# Fitting a nanobody to a Chryseobacterium DUF4369 protein

The site on this DUF4369 domain-containing protein from Chryseobacterium posed a problem of mixed chemistry. Its strands displayed aromatic rings among acids and lysines, while its loops offered proline, leucine and methionine. A binder had to cover the greasy patches while accommodating the charges beside them.

Target sequence: MKIRFLYFCLILIILSCKDERKEVLLADREAPLGWIYLKMYDDKSFEFISQGMMRDKDIYTGNYELKNDTLYFKYIDSIPKAGSKAIIQNGYVSYINGSYPESVQIKLNKLKQ

Starting nanobody: QVQLQESGGGLVQPGGSLRLSCAASGFTISERVVSWVRQAPGEGREWVSSIMGRGGPTYYADSVKGRFTIARDNVKNTLYLLMDSLKSDDTAVYYCARPVRKDYDYPEVYWGQGTQVTVSS

A model of the two together, with the target as the first chain:
Amino acid sequence: MKIRFLYFCLILIILSCKDERKEVLLADREAPLGWIYLKMYDDKSFEFISQGMMRDKDIYTGNYELKNDTLYFKYIDSIPKAGSKAIIQNGYVSYINGSYPESVQIKLNKLKQ
Amino acid sequence: QVQLQESGGGLVQPGGSLRLSCAASGFTISERVVSWVRQAPGEGREWVSSIMGRGGPTYYADSVKGRFTIARDNVKNTLYLLMDSLKSDDTAVYYCARPVRKDYDYPEVYWGQGTQVTVSS
Repeated sequence: MKIRFLYFCLILIILSCKDERKEVLLADREAPLGWIYLKMYDDKSFEFISQGMMRDKDIYTGNYELKNDTLYFKYIDSIPKAGSKAIIQNGYVSYINGSYPESVQIKLNKLKQ
Repeated sequence: QVQLQESGGGLVQPGGSLRLSCAASGFTISERVVSWVRQAPGEGREWVSSIMGRGGPTYYADSVKGRFTIARDNVKNTLYLLMDSLKSDDTAVYYCARPVRKDYDYPEVYWGQGTQVTVSS
């Protein structure tokens, strides 16, 4: 009985923790198919999101490392055409190693604040 | 307020041509991404073409490349879709659309009312 209660409380805590990641960088732009979003979190996770006009989404996730102004994205599954490496410069996150030169405008930056 | 009004649809034979127009008001068409999307009977909406703002490039779905041309007239604030070599599979209601970001979680799209294109022999 006490052990089952502890497992139940642990499950609830785990489910809540997924919703409590704090955004440290948000960037976006208009795209031909809708919008591109980059969301980076304080736990070093990120989401690269292609949002379609018909509410369809392609979501690429993983973890990032920041070295100086260079972002290195490690994706869990597939990599978007934008690639896995970007530079933070002049209010943008500019991807530099993909087959498509993606650049998204920063709307929130708490990385050094 | 933003408004989009399509026109120029109609009945045409296979291999024929049409020009669709989308008159825009409430924003400057040259400054935004604007798009054509179509919906065939009994199907979901399908992206057709987009033109980027400020003289940016044009983009096309594979199903229409080489046959359709997206363009705009900045003086008339109007988007066009020039459709050549029409096929029966092009039969659909054609909408012009402008993606709008008001919220990261709930993006909005402004849609026109649509214009019917029917390709039939």

All structures and binding effects here were computed and would need confirming by experiment. Numbering is sequential along each chain, with no antibody scheme, and residues belong to the binder unless assigned to the target. Each candidate was made from the best design so far, called the template.

## Pro99Leu

Applied to this binder, Pro99Leu was predicted to be detrimental to binding. The CDR3 proline had rested against target Trp35 and Met53, and the mutant could not be placed reliably. Leucine's extra bulk or freer backbone may have unsettled the loop.

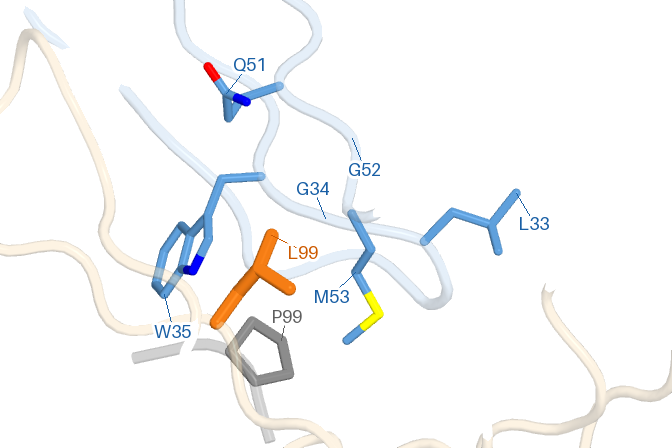
Pro99Leu, with the old side chain gray, the new one orange and target residues, including Trp35 and Met53, blue. Dashes in these pictures mark polar contacts in a single prediction; the text goes by what most predictions agree on, which may be fewer bonds.

## Val33Asp

The binder with Val33Asp was predicted to underperform the template. In CDR1, Val33 had lain against target Glu30 and hydrogen-bonded to it through the backbone. The candidate's position was uncertain, but repulsion between neighbouring carboxylates was a plausible cause.

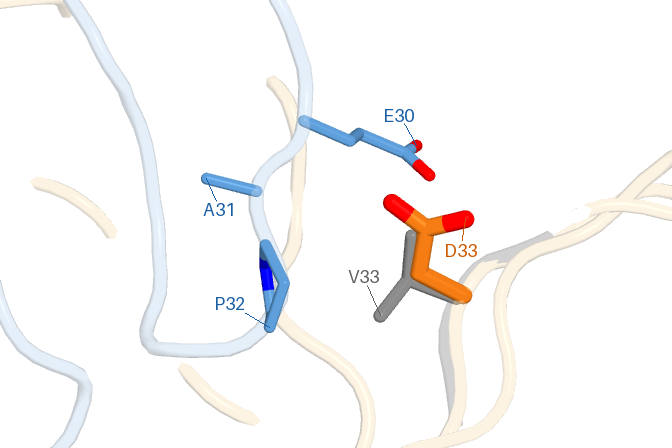
Val33Asp, laid onto the earlier design's pose, beside target Glu30, Ala31 and Pro32.

## Arg32Trp and Met52Val

Together, Arg32Trp and Met52Val seemed to hurt predicted binding. Arg32 in CDR1 had formed a salt bridge with target Glu30, while Met52 in CDR2 covered target Ala31 and Pro32. No dependable complex emerged, and the lost charge could not be separated from the altered shapes.

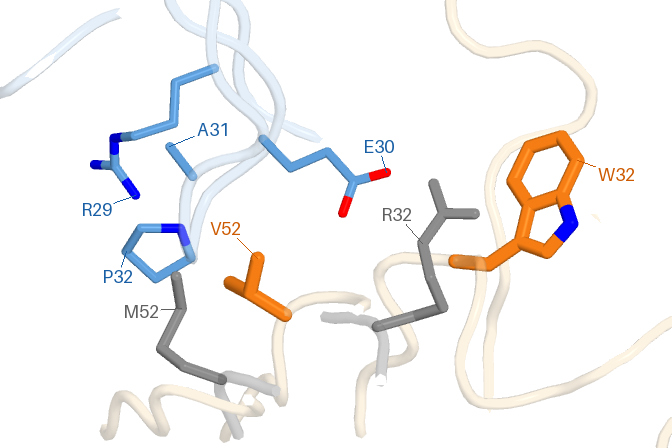
Arg32Trp and Met52Val near target Arg29, Glu30, Ala31 and Pro32.

## Arg32Lys

Arg32Lys was predicted to be neutral for binding and was not kept. Lysine only grazed target Glu30, but Arg98 in CDR3 took up a salt bridge to that acid, perhaps compensating for the one lost.

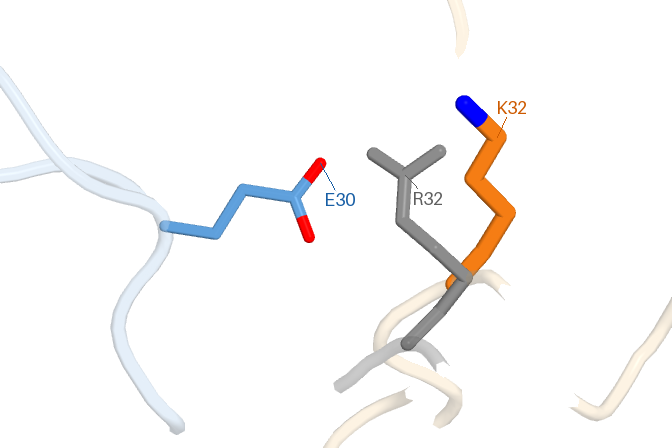
Arg32Lys beside target Glu30.

## Ser35Phe

The candidate with Ser35Phe fell below the template in predicted binding. This small CDR1 serine had touched target Met53. With phenylalanine there was no trustworthy arrangement to inspect, though the ring may simply have lacked room.

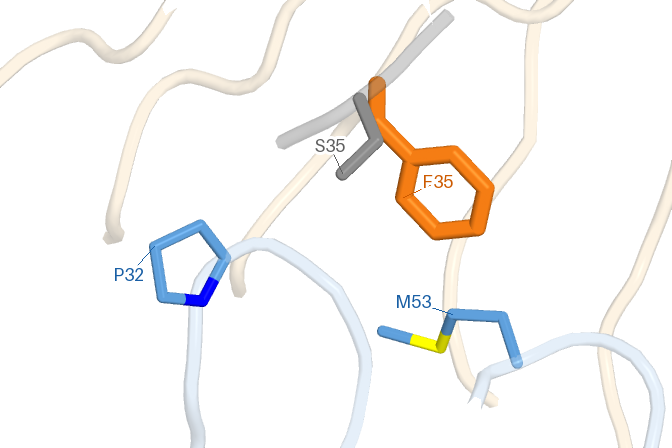
Ser35Phe with target Pro32 and Met53.

## Arg101Phe

The Arg101Phe change seemed to do little to computed binding, so the template stood. This CDR3 arginine had lain against target Trp35 and Tyr37 and paired with target Asp28, but sat near the like charge of target Lys107. Phenylalanine kept only the aromatic contacts, so relief from repulsion may have been offset by losing the acid.

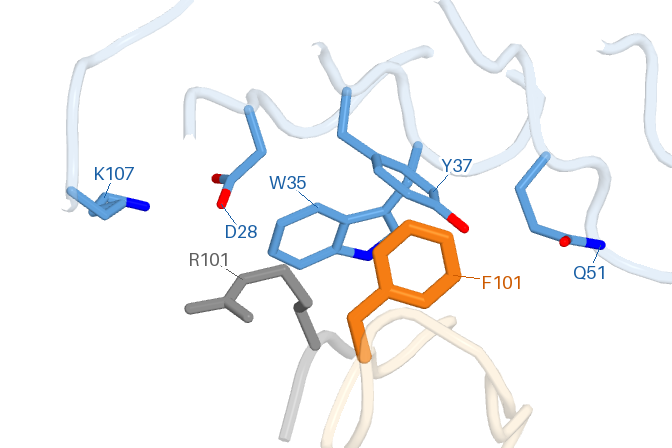
Arg101Phe among target Asp28, Trp35, Tyr37 and Lys107.

## Asp103Glu

Applied to this template, Asp103Glu was predicted to weaken binding. Asp103 in CDR3 had scarcely reached target Tyr37, and the mutant's placement was unreliable. The contacts did not explain why an extra methylene mattered.

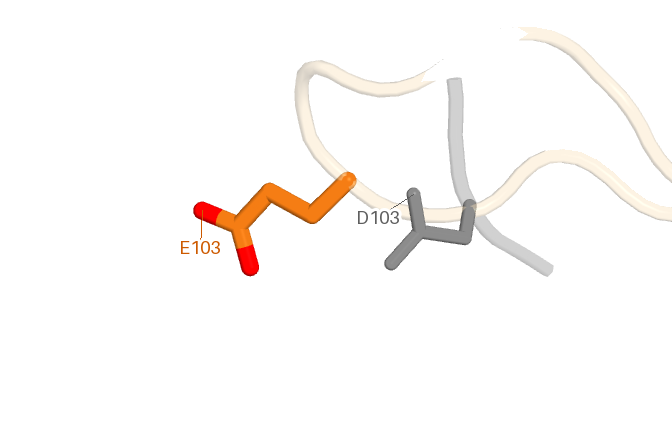
Asp103Glu, with no target residue close enough to draw.

## Pro107Leu and Val109Thr

The binder with Pro107Leu and Val109Thr was predicted to outbind the template and replaced it. In CDR3, Leu107 kept proline's contacts with target Trp35 and Gln51 and also reached target Gly34. Thr109 stayed against target Met53 and added a hydrogen bond to its backbone, while Arg98 gained a salt bridge to target Glu30. Either mutation, or both, could have supplied the benefit.

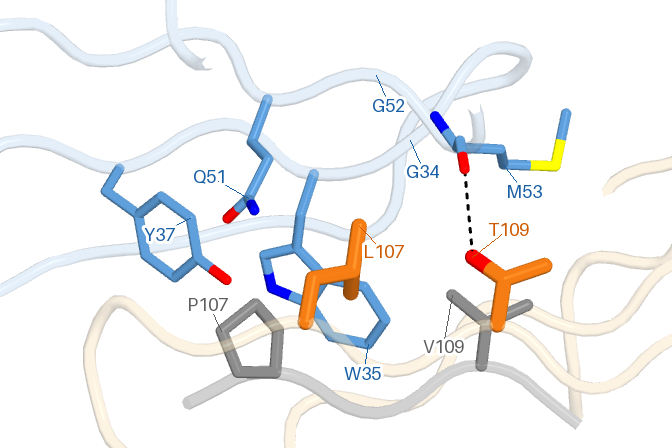
Pro107Leu and Val109Thr with target Gly34, Trp35, Gln51 and Met53.

## Val34Thr

The Val34Thr change seemed to help modelled binding and was carried forward. Neither residue at this CDR1 position made steady contact with the target, suggesting an indirect effect. Framework Trp47 gained a hydrogen bond to the backbone of target Pro32. Target Glu30 lost its bridge to Arg98 but gained contact with Met52 and a backbone hydrogen bond from Gly53.

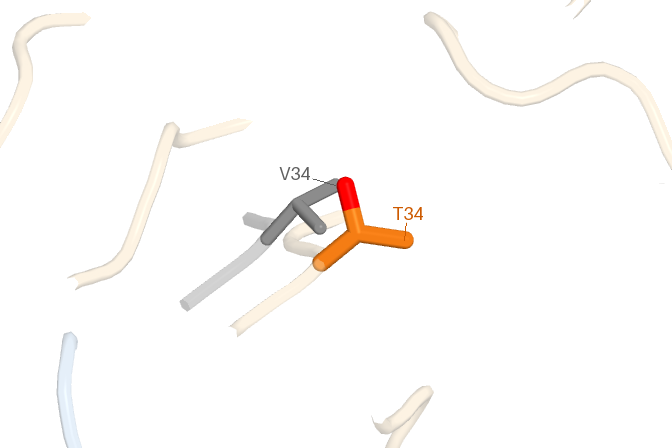
Val34Thr, with no target residue near enough to show.

## Tyr104Arg

Tyr104Arg was predicted to be strongly detrimental to binding. The CDR3 tyrosine had spread across target Leu26, Asp28, Lys39 and Lys107, whereas arginine instead formed a salt bridge with target Glu23. The new hydrogen bonds from Trp47 and Gly53 also disappeared. An ion pair was apparently poor compensation for the ring's broad coverage.

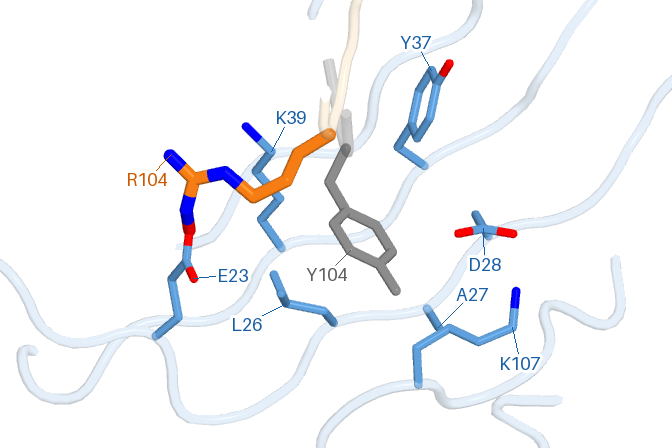
Tyr104Arg with target Glu23, Leu26, Asp28, Lys39 and Lys107.

## Tyr59His

The binder with Tyr59His roughly matched the template in predicted binding and was set aside. Both rings leaned on target Pro32 from CDR2, suggesting that the smaller one sufficed.

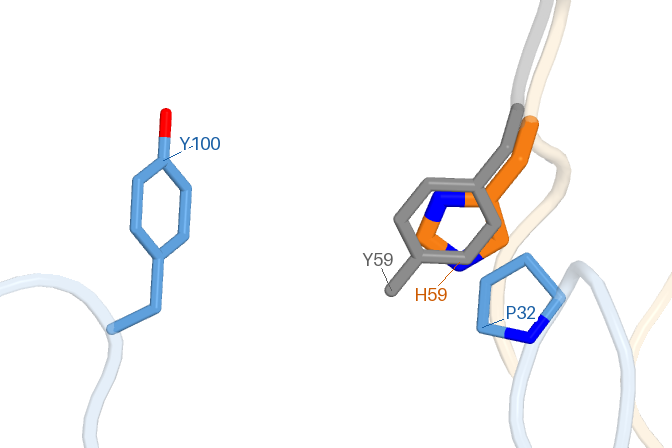
Tyr59His near target Pro32 and Tyr100.

## Arg101Leu

The Arg101Leu change seemed to help predicted binding greatly, and this candidate became the template. Leucine gave up the salt bridge to target Asp28 but stayed against that residue and target Trp35 and Tyr37, with no positive charge near target Lys107. Tyr104 gained a hydrogen bond to target Asp28 and a backbone one to target Lys39. Asp105 exchanged its salt bridge with that lysine for a backbone hydrogen bond to target Tyr37.

Charge removal alone was an unlikely explanation, since phenylalanine had brought no gain, albeit on an earlier template. Leucine's shape may have let the loop settle better against the strands.

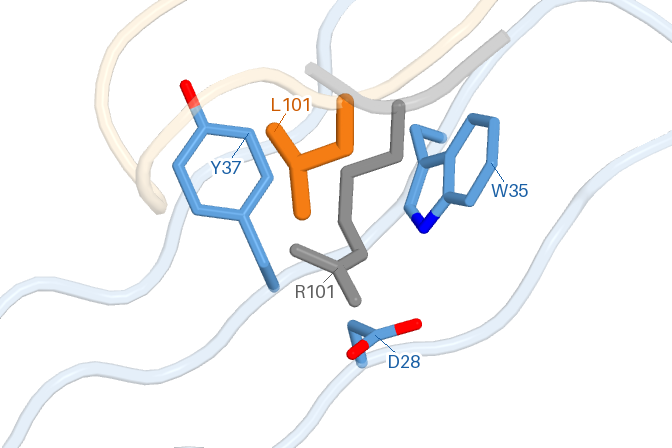
Arg101Leu against target Asp28, Trp35 and Tyr37.

## Tyr104Arg and Tyr106Asn

Applied together, Tyr104Arg and Tyr106Asn were predicted to be very damaging to binding. Arginine again paired with target Glu23, abandoning tyrosine's packing and hydrogen bonds, while Asp105 regained its bridge to target Lys39. Position 106 only brushed the target with either residue. The earlier Tyr104Arg result suggested that arginine could account for the loss, leaving asparagine's effect unknown.

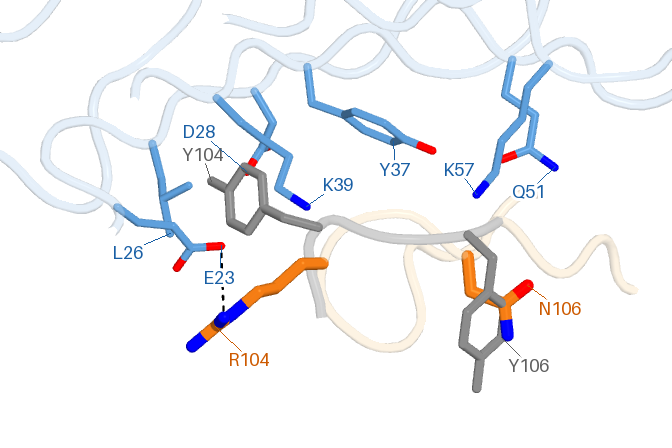
Tyr104Arg and Tyr106Asn with target Glu23, Asp28, Tyr37, Lys39 and Lys57.

## Thr109Ile

The candidate with Thr109Ile was predicted to bind about as well as the template, which was retained. Both side chains touched target Met53, and threonine's earlier hydrogen bond was already absent from this template. The hydroxyl therefore looked dispensable.

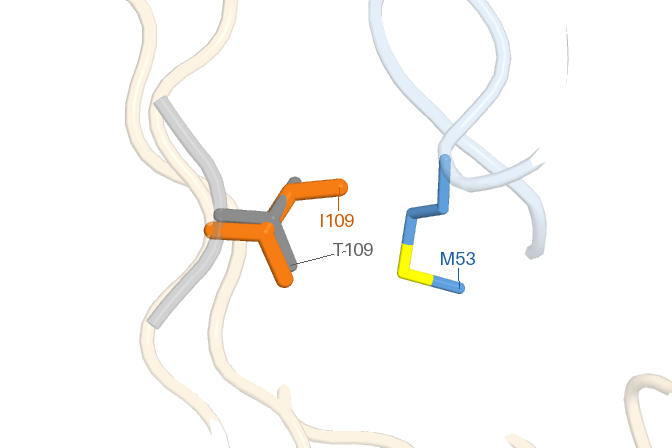
Thr109Ile beside target Met53.

## Pro99Leu and Tyr104Asp

Combining Pro99Leu and Tyr104Asp seemed to hurt computed binding badly. The pair removed the proline against target Met53 and the ring lying across the strands, and no credible binding geometry resulted. Aspartate might also have repelled target Asp28, but the blame could not be divided.

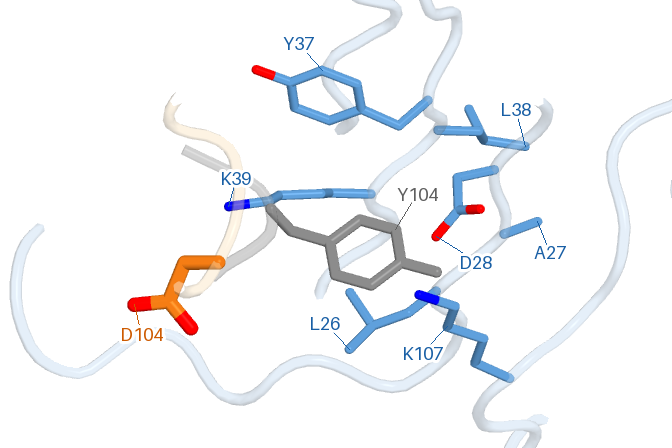
Tyr104Asp with target Leu26, Asp28, Tyr37, Lys39 and Lys107.

## Arg98Val

Arg98Val was predicted to be detrimental to binding. In this template the CDR3 arginine merely skimmed target Trp35, and valine made no lasting contact. So small a difference did not explain the result, though arginine may have supported the loop's shape.

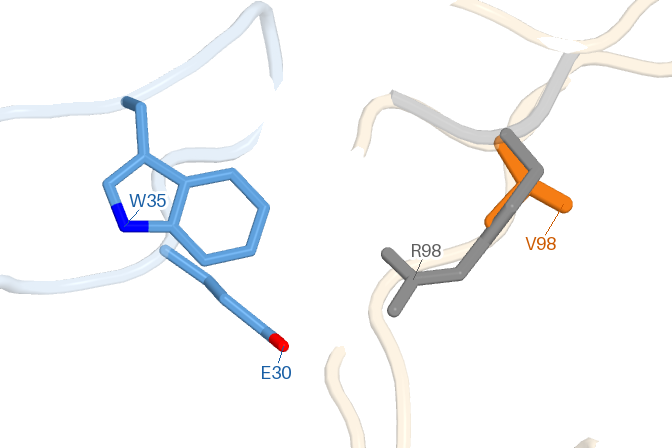
Arg98Val near target Glu30 and Trp35.

## Leu107Ser

The binder with Leu107Ser was predicted to underperform the template by a wide margin. Serine still touched target Trp35 and made backbone hydrogen bonds to target Tyr37 and Gln51, but lost leucine's packing against target Gly34 and Gln51. Tyr104 and framework Val37 also lost contacts. Polar gains at Asp105 and Thr109 apparently could not make up for the missing nonpolar bulk.

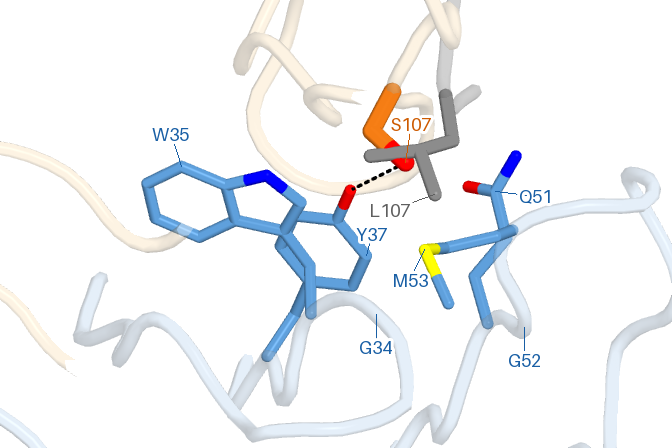
Leu107Ser among target Gly34, Trp35, Tyr37 and Gln51.

## Tyr104Val

The Tyr104Val change seemed to hurt modelled binding severely. Valine reached only target Leu26 and made neither of tyrosine's hydrogen bonds. Leu107 lost its backbone bond to target Gln51, although Asp105, Thr109 and Trp111 gained contacts. Hydrophobicity without tyrosine's reach and hydroxyl appeared insufficient.

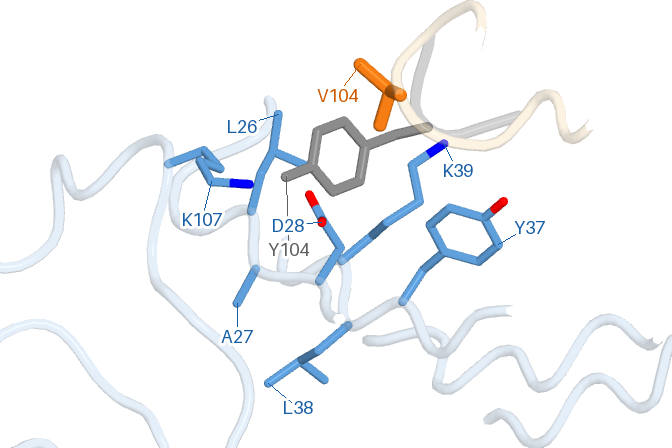
Tyr104Val with target Leu26, Ala27, Asp28, Tyr37 and Lys39.

## Ser50Val

Applied to this binder, Ser50Val was predicted to be neutral and was not adopted. In CDR2, valine lost serine's hydrogen bond to the backbone of target Pro32 but lay against both that proline and target Leu33. Other contacts shifted around target Glu30 and the methionines, with gains and losses seemingly in balance.

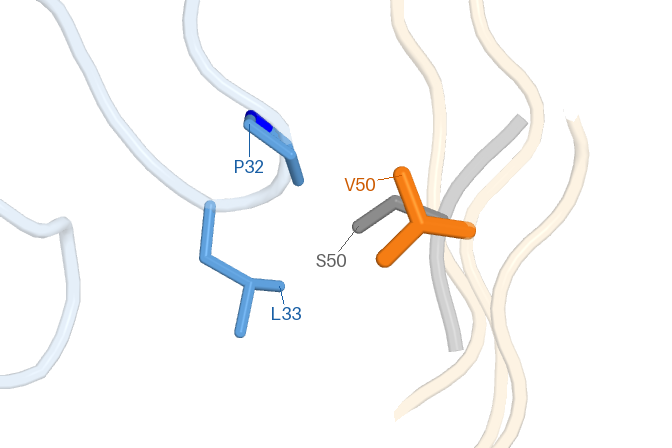
Ser50Val beside target Pro32 and Leu33.

## The final design and what the target wanted

The best design carried Val34Thr, Arg101Leu, Pro107Leu and Val109Thr, and was predicted to bind far better than the starting nanobody, with a confidently modelled interface.

Final sequence: QVQLQESGGGLVQPGGSLRLSCAASGFTISERVTSWVRQAPGEGREWVSSIMGRGGPTYYADSVKGRFTIARDNVKNTLYLLMDSLKSDDTAVYYCARPVLKDYDYLETYWGQGTQVTVSS

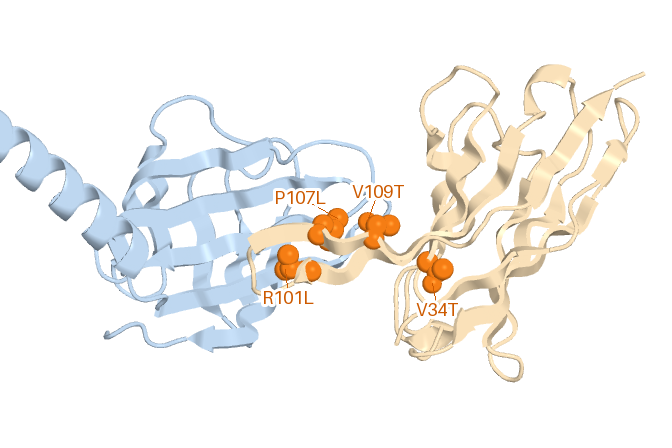
The whole final complex, with the target pale blue, the binder pale orange and side chains that differ from the start as orange spheres.

The predictions favored a CDR3 that covered the target's strands with well-fitted, uncharged side chains: tyrosine at 104 for broad packing and hydrogen bonding, and leucines at 101 and 107 against target Trp35. Asp105 added backbone hydrogen bonds and a salt bridge to target Lys57. Around them, Val33 and CDR2 met target Glu30 to Pro32, while framework Trp47 covered target Leu33, and Val37 and Trp111 met target Met54.

The models also preferred Pro99 and the small Ser35 beside target Met53, along with Thr34, Arg98 and Asp103, despite their scant direct contact. They tolerated lysine at 32, valine at 50, histidine at 59 and isoleucine at 109. They argued against an acid at 33, a bulky ring at 35 and, most strongly, replacing Tyr104 or shrinking Leu107 to serine, even when a new salt bridge or hydrogen bond came in exchange.